# Mutating a minibinder against a cupin domain

Our target is a Cupin 2 conserved barrel domain-containing protein from Pseudomonadota.

Target sequence: MKAKIWLGLGLAAISTTAACTLAFAQPAAQPEKPDPTHIPFILPADIPWTGTVGRQQQFKIFGDPAKPGPYVLLMKWYPGAFSRPHYHEKTRYITVISGTWWVSSSNRYDPSKTYPLPAGTVVRDEPMTVHWDGAKDAPVILEISGEGPSPNINVGEDGKPLPPRTPSAPSAPRPE

Starting binder: DDEEDADDEIDQYFDQALNAFMSGDTEKLAELLSAAKNSGDKAYKDMYYQFIRFVPKYMREKQ

Predicted structure:
């Protein structure tokens, strides 16, 4: 698996771009590729995702949600990964690009009580409204836009903001 | 600290487990997963179940 991962990633990275181009660019006609200096683009396989593989990743198309000003980003949720109940202080607009986006408006975290939003769904995320979301059996990709700064403000089951957690290893189970 | 929140903590732990999985460090992986499974914190338990259900399959398909 390790050697196959290395070879596969290298081949996929190089071959994916070349294979897609070769499959659609027939030499008998005028095989042209868009000039990237006039029509900038990033193919899906080349998106430079940042964040945690296996959990959630992002790609900032424009701007930065942590700073003042407009932003547009892509967000990927990996299978089984969910956010915790939180809100934002500013409106966000969300479109489900691919997969199924599972969401809840409850203060209580329970992924079995989420409802599905298929690709093509459009959402206006209202300020100060608690939600949490993620992916179940397949990854989901979202486009999110709005005006920053727009930090996540986590909440407890009573709906009150929580302080940021200090990083730590998992503690032993507590007696119930 | 100022740059971290609850999602970052779980994500950092998940990343450690993923690195152990990808590098073949089965002793470290077992230690990390056992601690998460037996945690009194539901977030770590949920992360454990997410890891074992999806990571081997999803990472194999991406390889």
């Amino acid at each position: 698996m390790k050697a196959k991962i290395w070879l596969g990633l290298g081949l996929a990275a190089i071959s994916t771009t070349a294979a897609c181009t070769l499959a659609f660019a027939q030499p008998a006609a005028q095989p042209e590729k868009p000039d990237p200096t006039h029509i900038p683009f990033i193919l899906p396989a080349d998106i430079p995702w940042t964040g945690t593989v296996g959990r959630q990743q992002q790609f900032k198309i424009f701007g930065d949600p942590a700073k003042p000003g407009p932003y547009v980003l892509l967000m990927k949720w990996y299978p089984g990964a969910f956010s915790r109940p939180h809100y934002h202080e500013k409106t966000r607009y969300i479109t489900v690009i691919s997969g199924t986006w599972w969401v809840s408006s409850s203060n209580r975290y329970d992924p079995s009580k989420t409802y599905p939003l298929p690709a093509g769904t459009v959402v206006r995320d209202e300020p100060m409204t608690v939600h949490w979301d993620g992916a179940k059996d397949a990854p989901v990709i979202l486009e999110i836009s709005g005006e920053g700064p727009s930090p996540n403000i986590n909440v407890g089951e009573d709906g009150k903001p929580l302080p940021p957690r200090t990083p730590s290893a998992p503690s032993a189970p507590r007696p119930e | 600290d100022d740059e971290e929140d609850a999602d970052d903590e779980i994500d950092q732990y998940f990343d450690q487990a993923l690195n152990a999985f990808m590098s073949g460090d089965t002793e470290k992986l077992a230690e990390l997963l056992s601690a998460a499974k037996n945690s009194g914190d539901k977030a770590y338990k949920d992360m454990y179940y997410q890891f074992i259900r999806f990571v081997p399959k999803y990472m194999r398909e991406k390889q």

All structures here, and the effects of every sequence change, are computed rather than measured.

1. We begin with E9D/S39D/D41E/A43L, and predicted binding is worse than for the reference, our best design so far, here the starting binder. In that design, Glu9 on the first helix and Asp41 in a loop both form salt bridges with target Arg165. The mutations keep those charges but change their reach, which may matter. The variant has no reliable pose, however, and we cannot single out a cause.

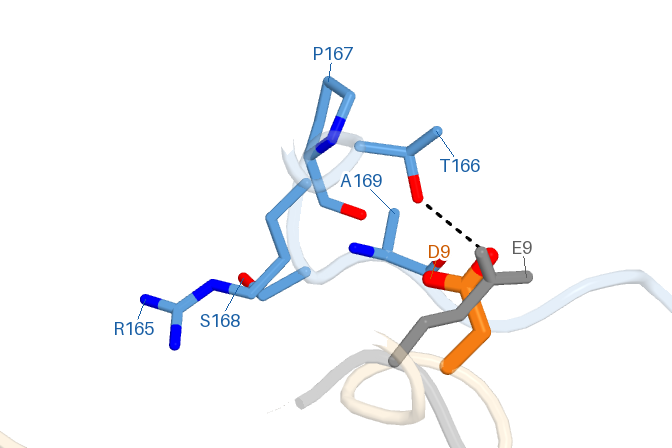
E9D beside target Arg165 to Ala169, with the old side chain gray, the new one orange and target residues blue. These views use one predicted model apiece and draw its polar contacts as dashes; only those that persist from model to model count as bonds in the text.

2. Against the target, D11F/F54V is predicted to perform far worse than the reference. Binder Asp11 pairs with target Arg55, while binder Phe54, on the third helix, rests against target Pro79 and Gly80. We remove a complementary charge and shrink a hydrophobic side chain at once, and the binder's placement becomes uncertain.

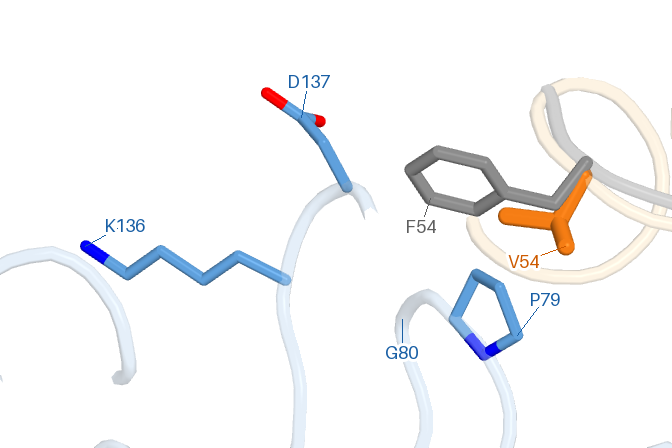
F54V, laid onto the earlier pose, with target Pro79, Gly80, Lys136 and Asp137.

3. With D15E, the predicted strength of binding grows, and this becomes the reference. Asp15, on the first helix, only grazes target Thr52, and glutamate makes no consistent contact. The binder shifts, bringing its Asp46 against target Arg84 and breaking the salt bridge from its Arg53 to target Asp137. Any benefit seems indirect.

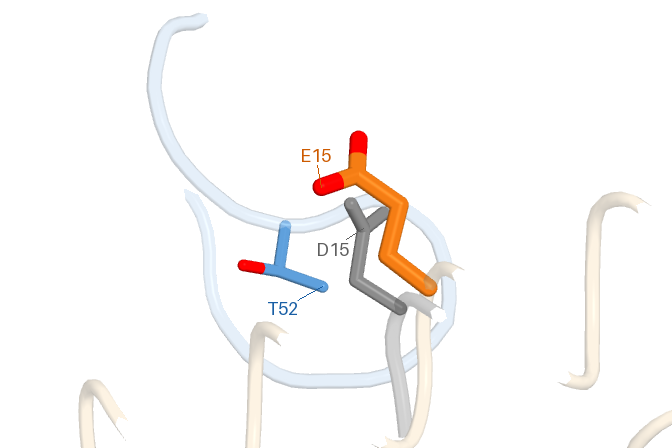
D15E near target Thr52.

4. For L18W/F54Y, association is strongly disfavored in the prediction. In the reference, binder Leu18 sits against target Val53, and binder Phe54 against target Pro79, Gly80, Lys136 and Asp137. Tryptophan adds bulk and tyrosine adds a hydroxyl. Either might fit poorly, but there is no dependable pose to tell us.

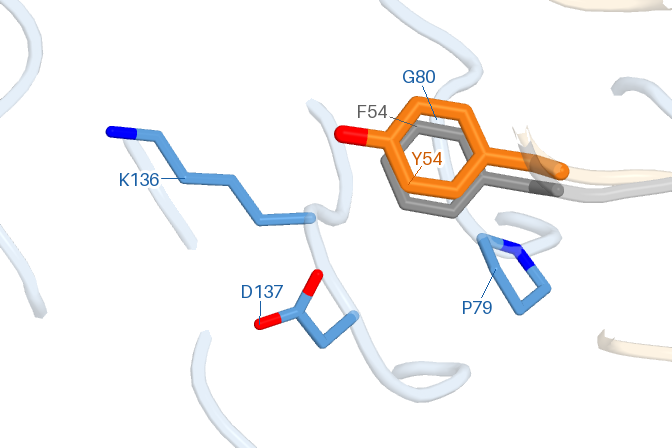
F54Y with target Pro79, Gly80, Lys136 and Asp137.

5. Predicted binding strength for D41S/Y44I/D46W/Q50Y seems much lower than for the reference. We take away the acids that pair with target Arg165 and Arg84, and the ring lying on target Ala169 and Pro170. We also replace binder Gln50, which hydrogen bonds to the backbone of target Gly54 and Pro79. No convincing pose survives.

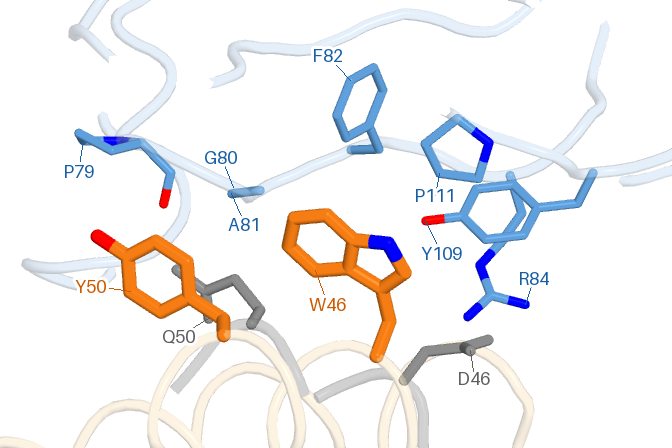
Q50Y and D46W, laid onto the earlier pose, with target Pro79 to Phe82, Arg84, Tyr109 and Pro111.

6. After D1L/A6T/L18E/K42N, modelled binding is far worse, with no settled pose. Binder Asp1 and Ala6 contribute little contact, and replacing Lys42 removes a like charge near target Arg84. L18E, though, puts a carboxylate where leucine meets the nonpolar target Val53, a plausible cost that this trial does not isolate.

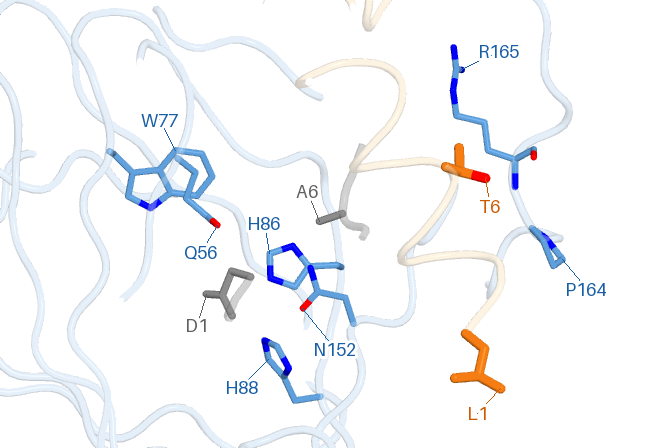
D1L and A6T, laid onto the earlier pose, with target residues including Asn152, Pro164 and Arg165.

7. The E9L/M47E form is expected to perform far worse than the reference. Binder Glu9 now lies against target Pro167, which leucine might also suit, and Met47 on the third helix only brushes target Arg55. These contacts do not explain why the pose becomes unreliable.

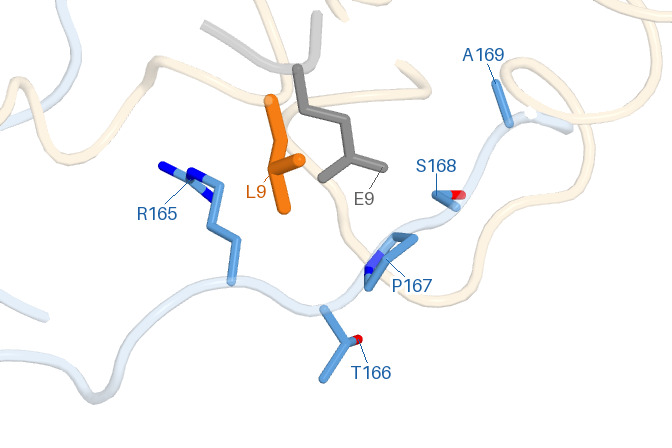
E9L beside target Arg165 to Ala169.

8. With E9P/D11G/E31H/Y44L, predicted binding strength shrinks sharply, and the placement is uncertain. Proline and glycine both tend to destabilize helices, and here both enter the first one. We also give up the acid facing target Arg55 and the aromatic ring on target Pro170. Binder Glu31 has no regular contact to lose.

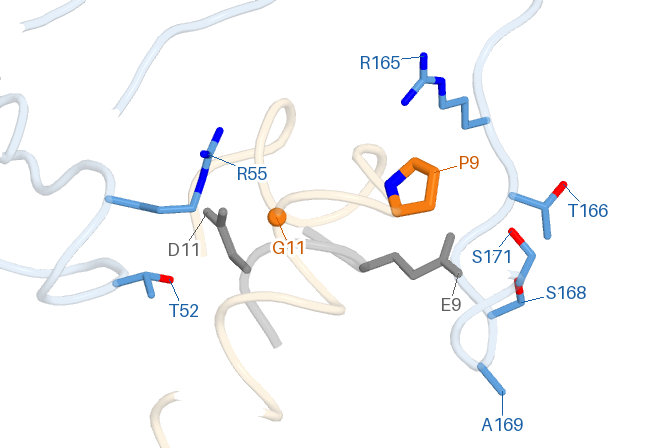
E9P and D11G with target residues including Thr52, Arg55 and Arg165.

9. For F54I, predicted association is on par with the reference, which we keep. Isoleucine leaves the target's Pro79 patch and touches target Gly54 instead. As the binder moves, its Glu9 and Asp41 pair with target Arg84, while the links from its Asp41 to target Arg165 and its Asp46 to target Arg84 break. The ring appears dispensable, perhaps because the new contacts compensate.

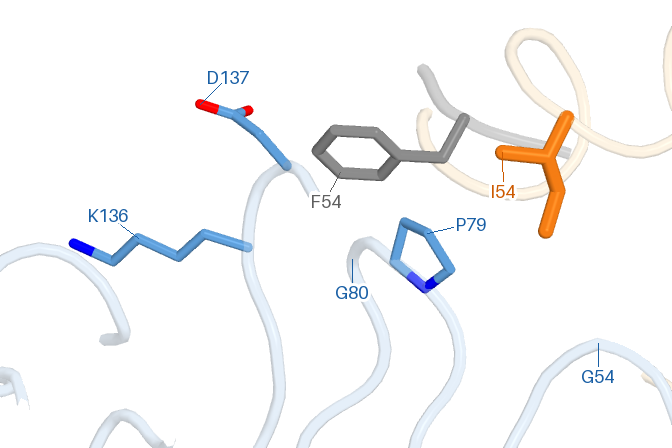
F54I with target Gly54, Pro79, Gly80, Lys136 and Asp137.

10. Computed binding strength for M47R seems far lower than for the reference, and no clear pose emerges. Binder Met47 has only a glancing contact with target Arg55, so arginine here may be repelled. Or the binder may need a nonpolar residue here for its own packing, which would also fit the result with M47E in trial 7.

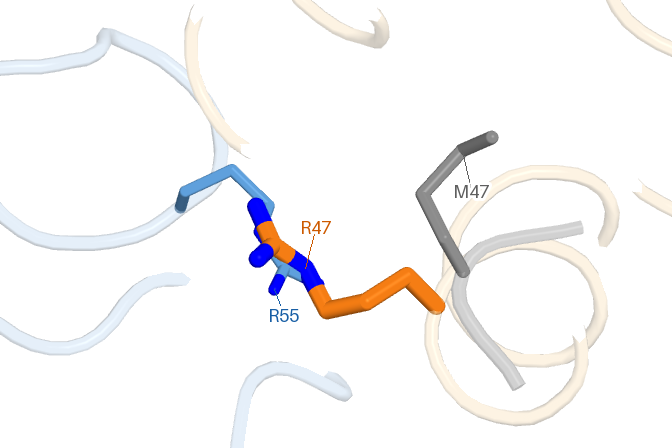
M47R, laid onto the earlier pose, near target Arg55.

11. After A6E/E9M, predicted binding is better, and we carry both mutations forward. Binder Ala6 has no steady partner, whereas Glu6 forms a salt bridge with target Arg165 and touches Pro167. Met9 extends the old contact with target Pro167 to Thr166, and a shift brings binder Tyr44 onto target Pro167 and Ser168. An acid for the arginine and a nonpolar chain for the proline make chemical sense, though we cannot divide the credit.

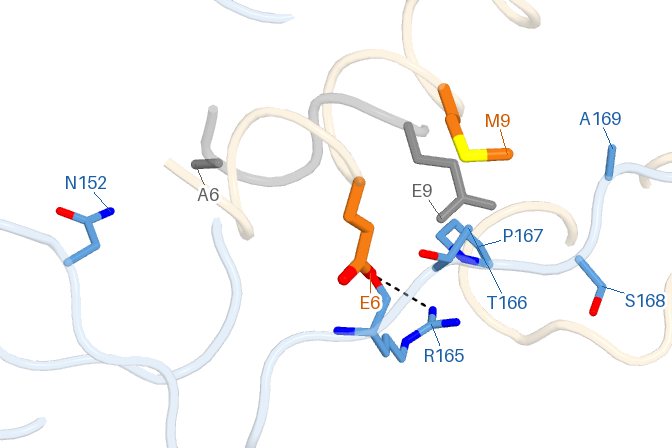
A6E and E9M with target Asn152 and Arg165 to Ala169.

12. The Q50V form is predicted to perform far worse than the new reference. Binder Gln50 hydrogen bonds to target Arg55 and to the backbone of target Gly54 and Pro79. Valine's side chain can make none of these bonds, and the pose is no longer trustworthy. This single mutation suggests that the amide anchors the third helix.

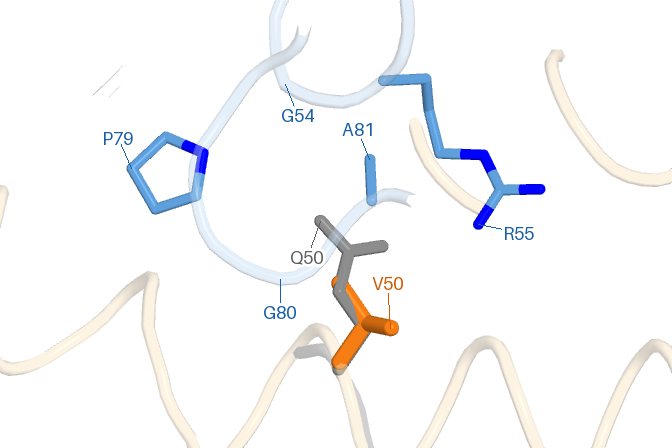
Q50V, laid onto the earlier pose, with target Gly54, Arg55 and Pro79 to Ala81.

13. With E15F/D41E, expected binding strength falls steeply, again without a reliable pose. Binder Glu15 hardly reaches target Thr52, so phenylalanine may leave a hydrophobic ring exposed. D41E lengthens the acid paired with target Arg165. It also appears in trial 1, but we never see it alone.

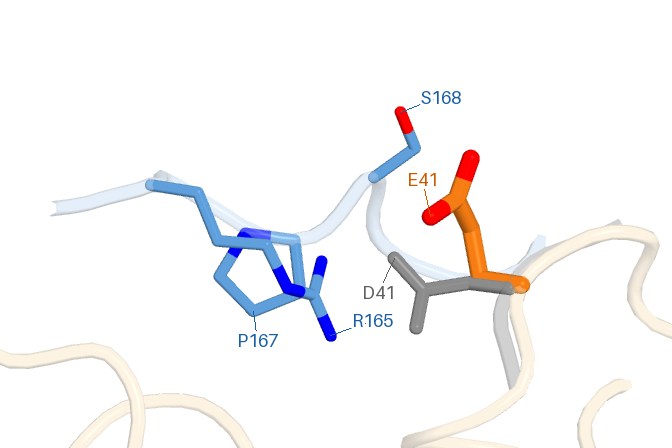
D41E, laid onto the earlier pose, with target Arg165, Pro167 and Ser168.

14. For E3L/E4M/G40P/P56A, association is strongly favored in the prediction, and this becomes the reference. The binder's acidic N-terminal loop previously does little more than graze target Asn152. Now its Leu3 rests on target Pro164 and Arg165, while its Met4 covers target Pro167 and makes a backbone-to-backbone hydrogen bond with Arg165. Nonpolar side chains plausibly suit this proline-rich stretch better than glutamates. Binder Pro40 gains a contact with target Ser171, and position 56 stays out of contact. In the shifted pose, binder Glu6 reaches target Asn154 and Arg174, although binder Asp41 and Tyr44 release target Arg165 and Pro167, respectively. The gain belongs to the whole set.

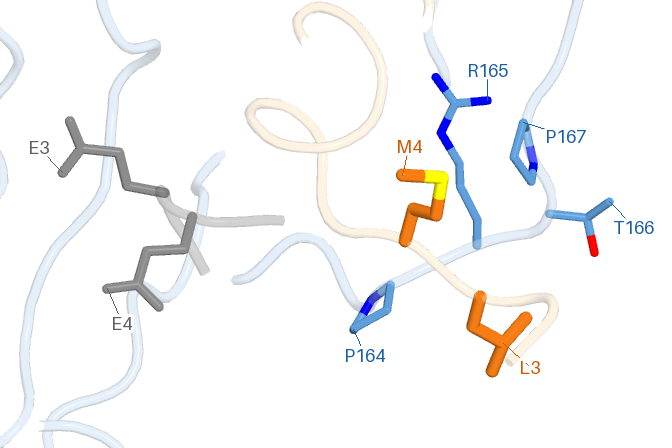
E3L and E4M beside target Pro164 to Pro167, with the old binder laid onto the new pose.

15. Predicted binding strength for M9E/P40G/K42I/Q50N seems much lower than for the reference. Binder Asn50 keeps the hydrogen bonds to the target backbone, so the visible losses lie elsewhere. Glu9 leaves target Arg165 and Pro167, Gly40 leaves target Ser171, and Ile42 keeps target Tyr109 but loses Asp110. The binder shifts, and its Leu3 and Met4 let go of target Arg165, which may explain much of the decline.

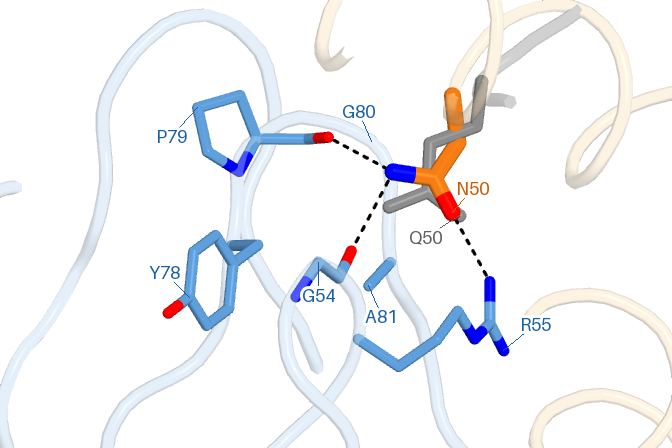
Q50N with target Gly54, Arg55 and Tyr78 to Ala81.

16. After Y48E, modelled binding is on par with the reference, which stays in place. Neither side chain at this third-helix position makes steady contact with the target, which probably explains the tolerance.

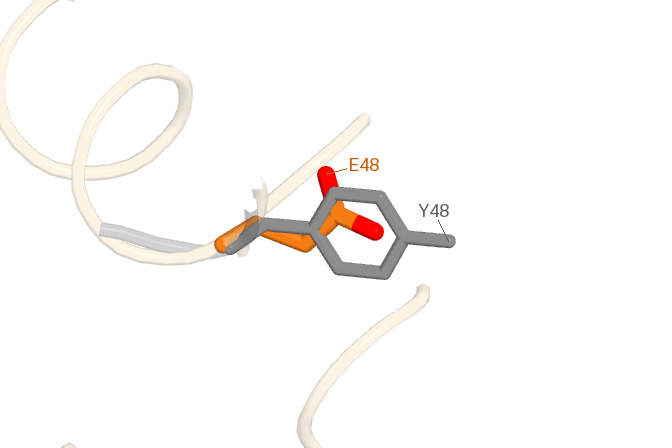
Y48E, with no target residue close enough to be drawn.

17. The D2N/A36I/S39A/A43D form is predicted to perform far worse than the reference. Positions 2 and 36 have marginal contacts at most, but S39A removes a hydrogen bond to the backbone of target Pro170. Binder Asp43 gains salt bridges with target Arg84 and Arg165, yet loses alanine's contact with target Tyr109. Binder Glu6, Asp41 and Lys42 also lose links to target Asn154, Arg84 and Tyr109, respectively. New salt bridges, it seems, need not repay a disturbed interface.

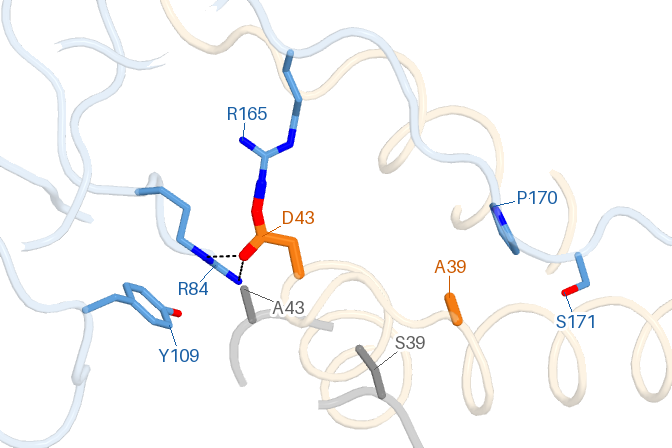
A43D and S39A with target Arg84, Tyr109, Arg165, Pro170 and Ser171.

Our best design is therefore the one from trial 14, carrying E3L/E4M/A6E/E9M/D15E/G40P/P56A. Its interface is confidently modelled, and its predicted binding is far better than at the start.

Final binder: DDLMDEDDMIDQYFEQALNAFMSGDTEKLAELLSAAKNSPDKAYKDMYYQFIRFVAKYMREKQ

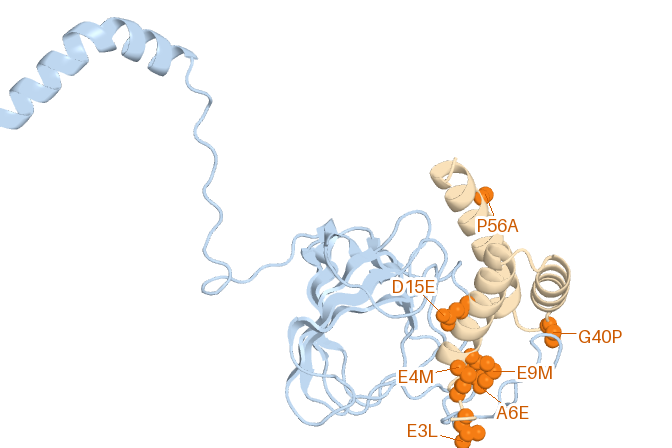
The final complex, with the target pale blue, the binder pale orange and side chains that differ from the start as orange spheres.

So what does this target want? The predictions favor nonpolar side chains along its Pro164 to Pro170 loop, supplied by binder Leu3, Met4, Met9, Tyr13 and Tyr44. They favor acids placed at its arginines: binder Glu6 at Arg165 and Arg174, Asp11 at Arg55, and Asp41 at Arg84. Hydrogen bonds to the target backbone come from binder Asp7, Ser39 and, with the clearest evidence, the amide at position 50. Binder Phe14 and a hydrophobic residue at 54 cover target Gly54, while a small Ala43 fits against target Arg84 and Tyr109.

The predictions argue against valine at binder position 50 and a charge at 47, especially arginine. More tentatively, because these come only in combinations, they disfavor helix breakers in the first helix, replacing Leu18, lengthening Asp41, and trading the contacts of Ser39 and Ala43 for extra salt bridges.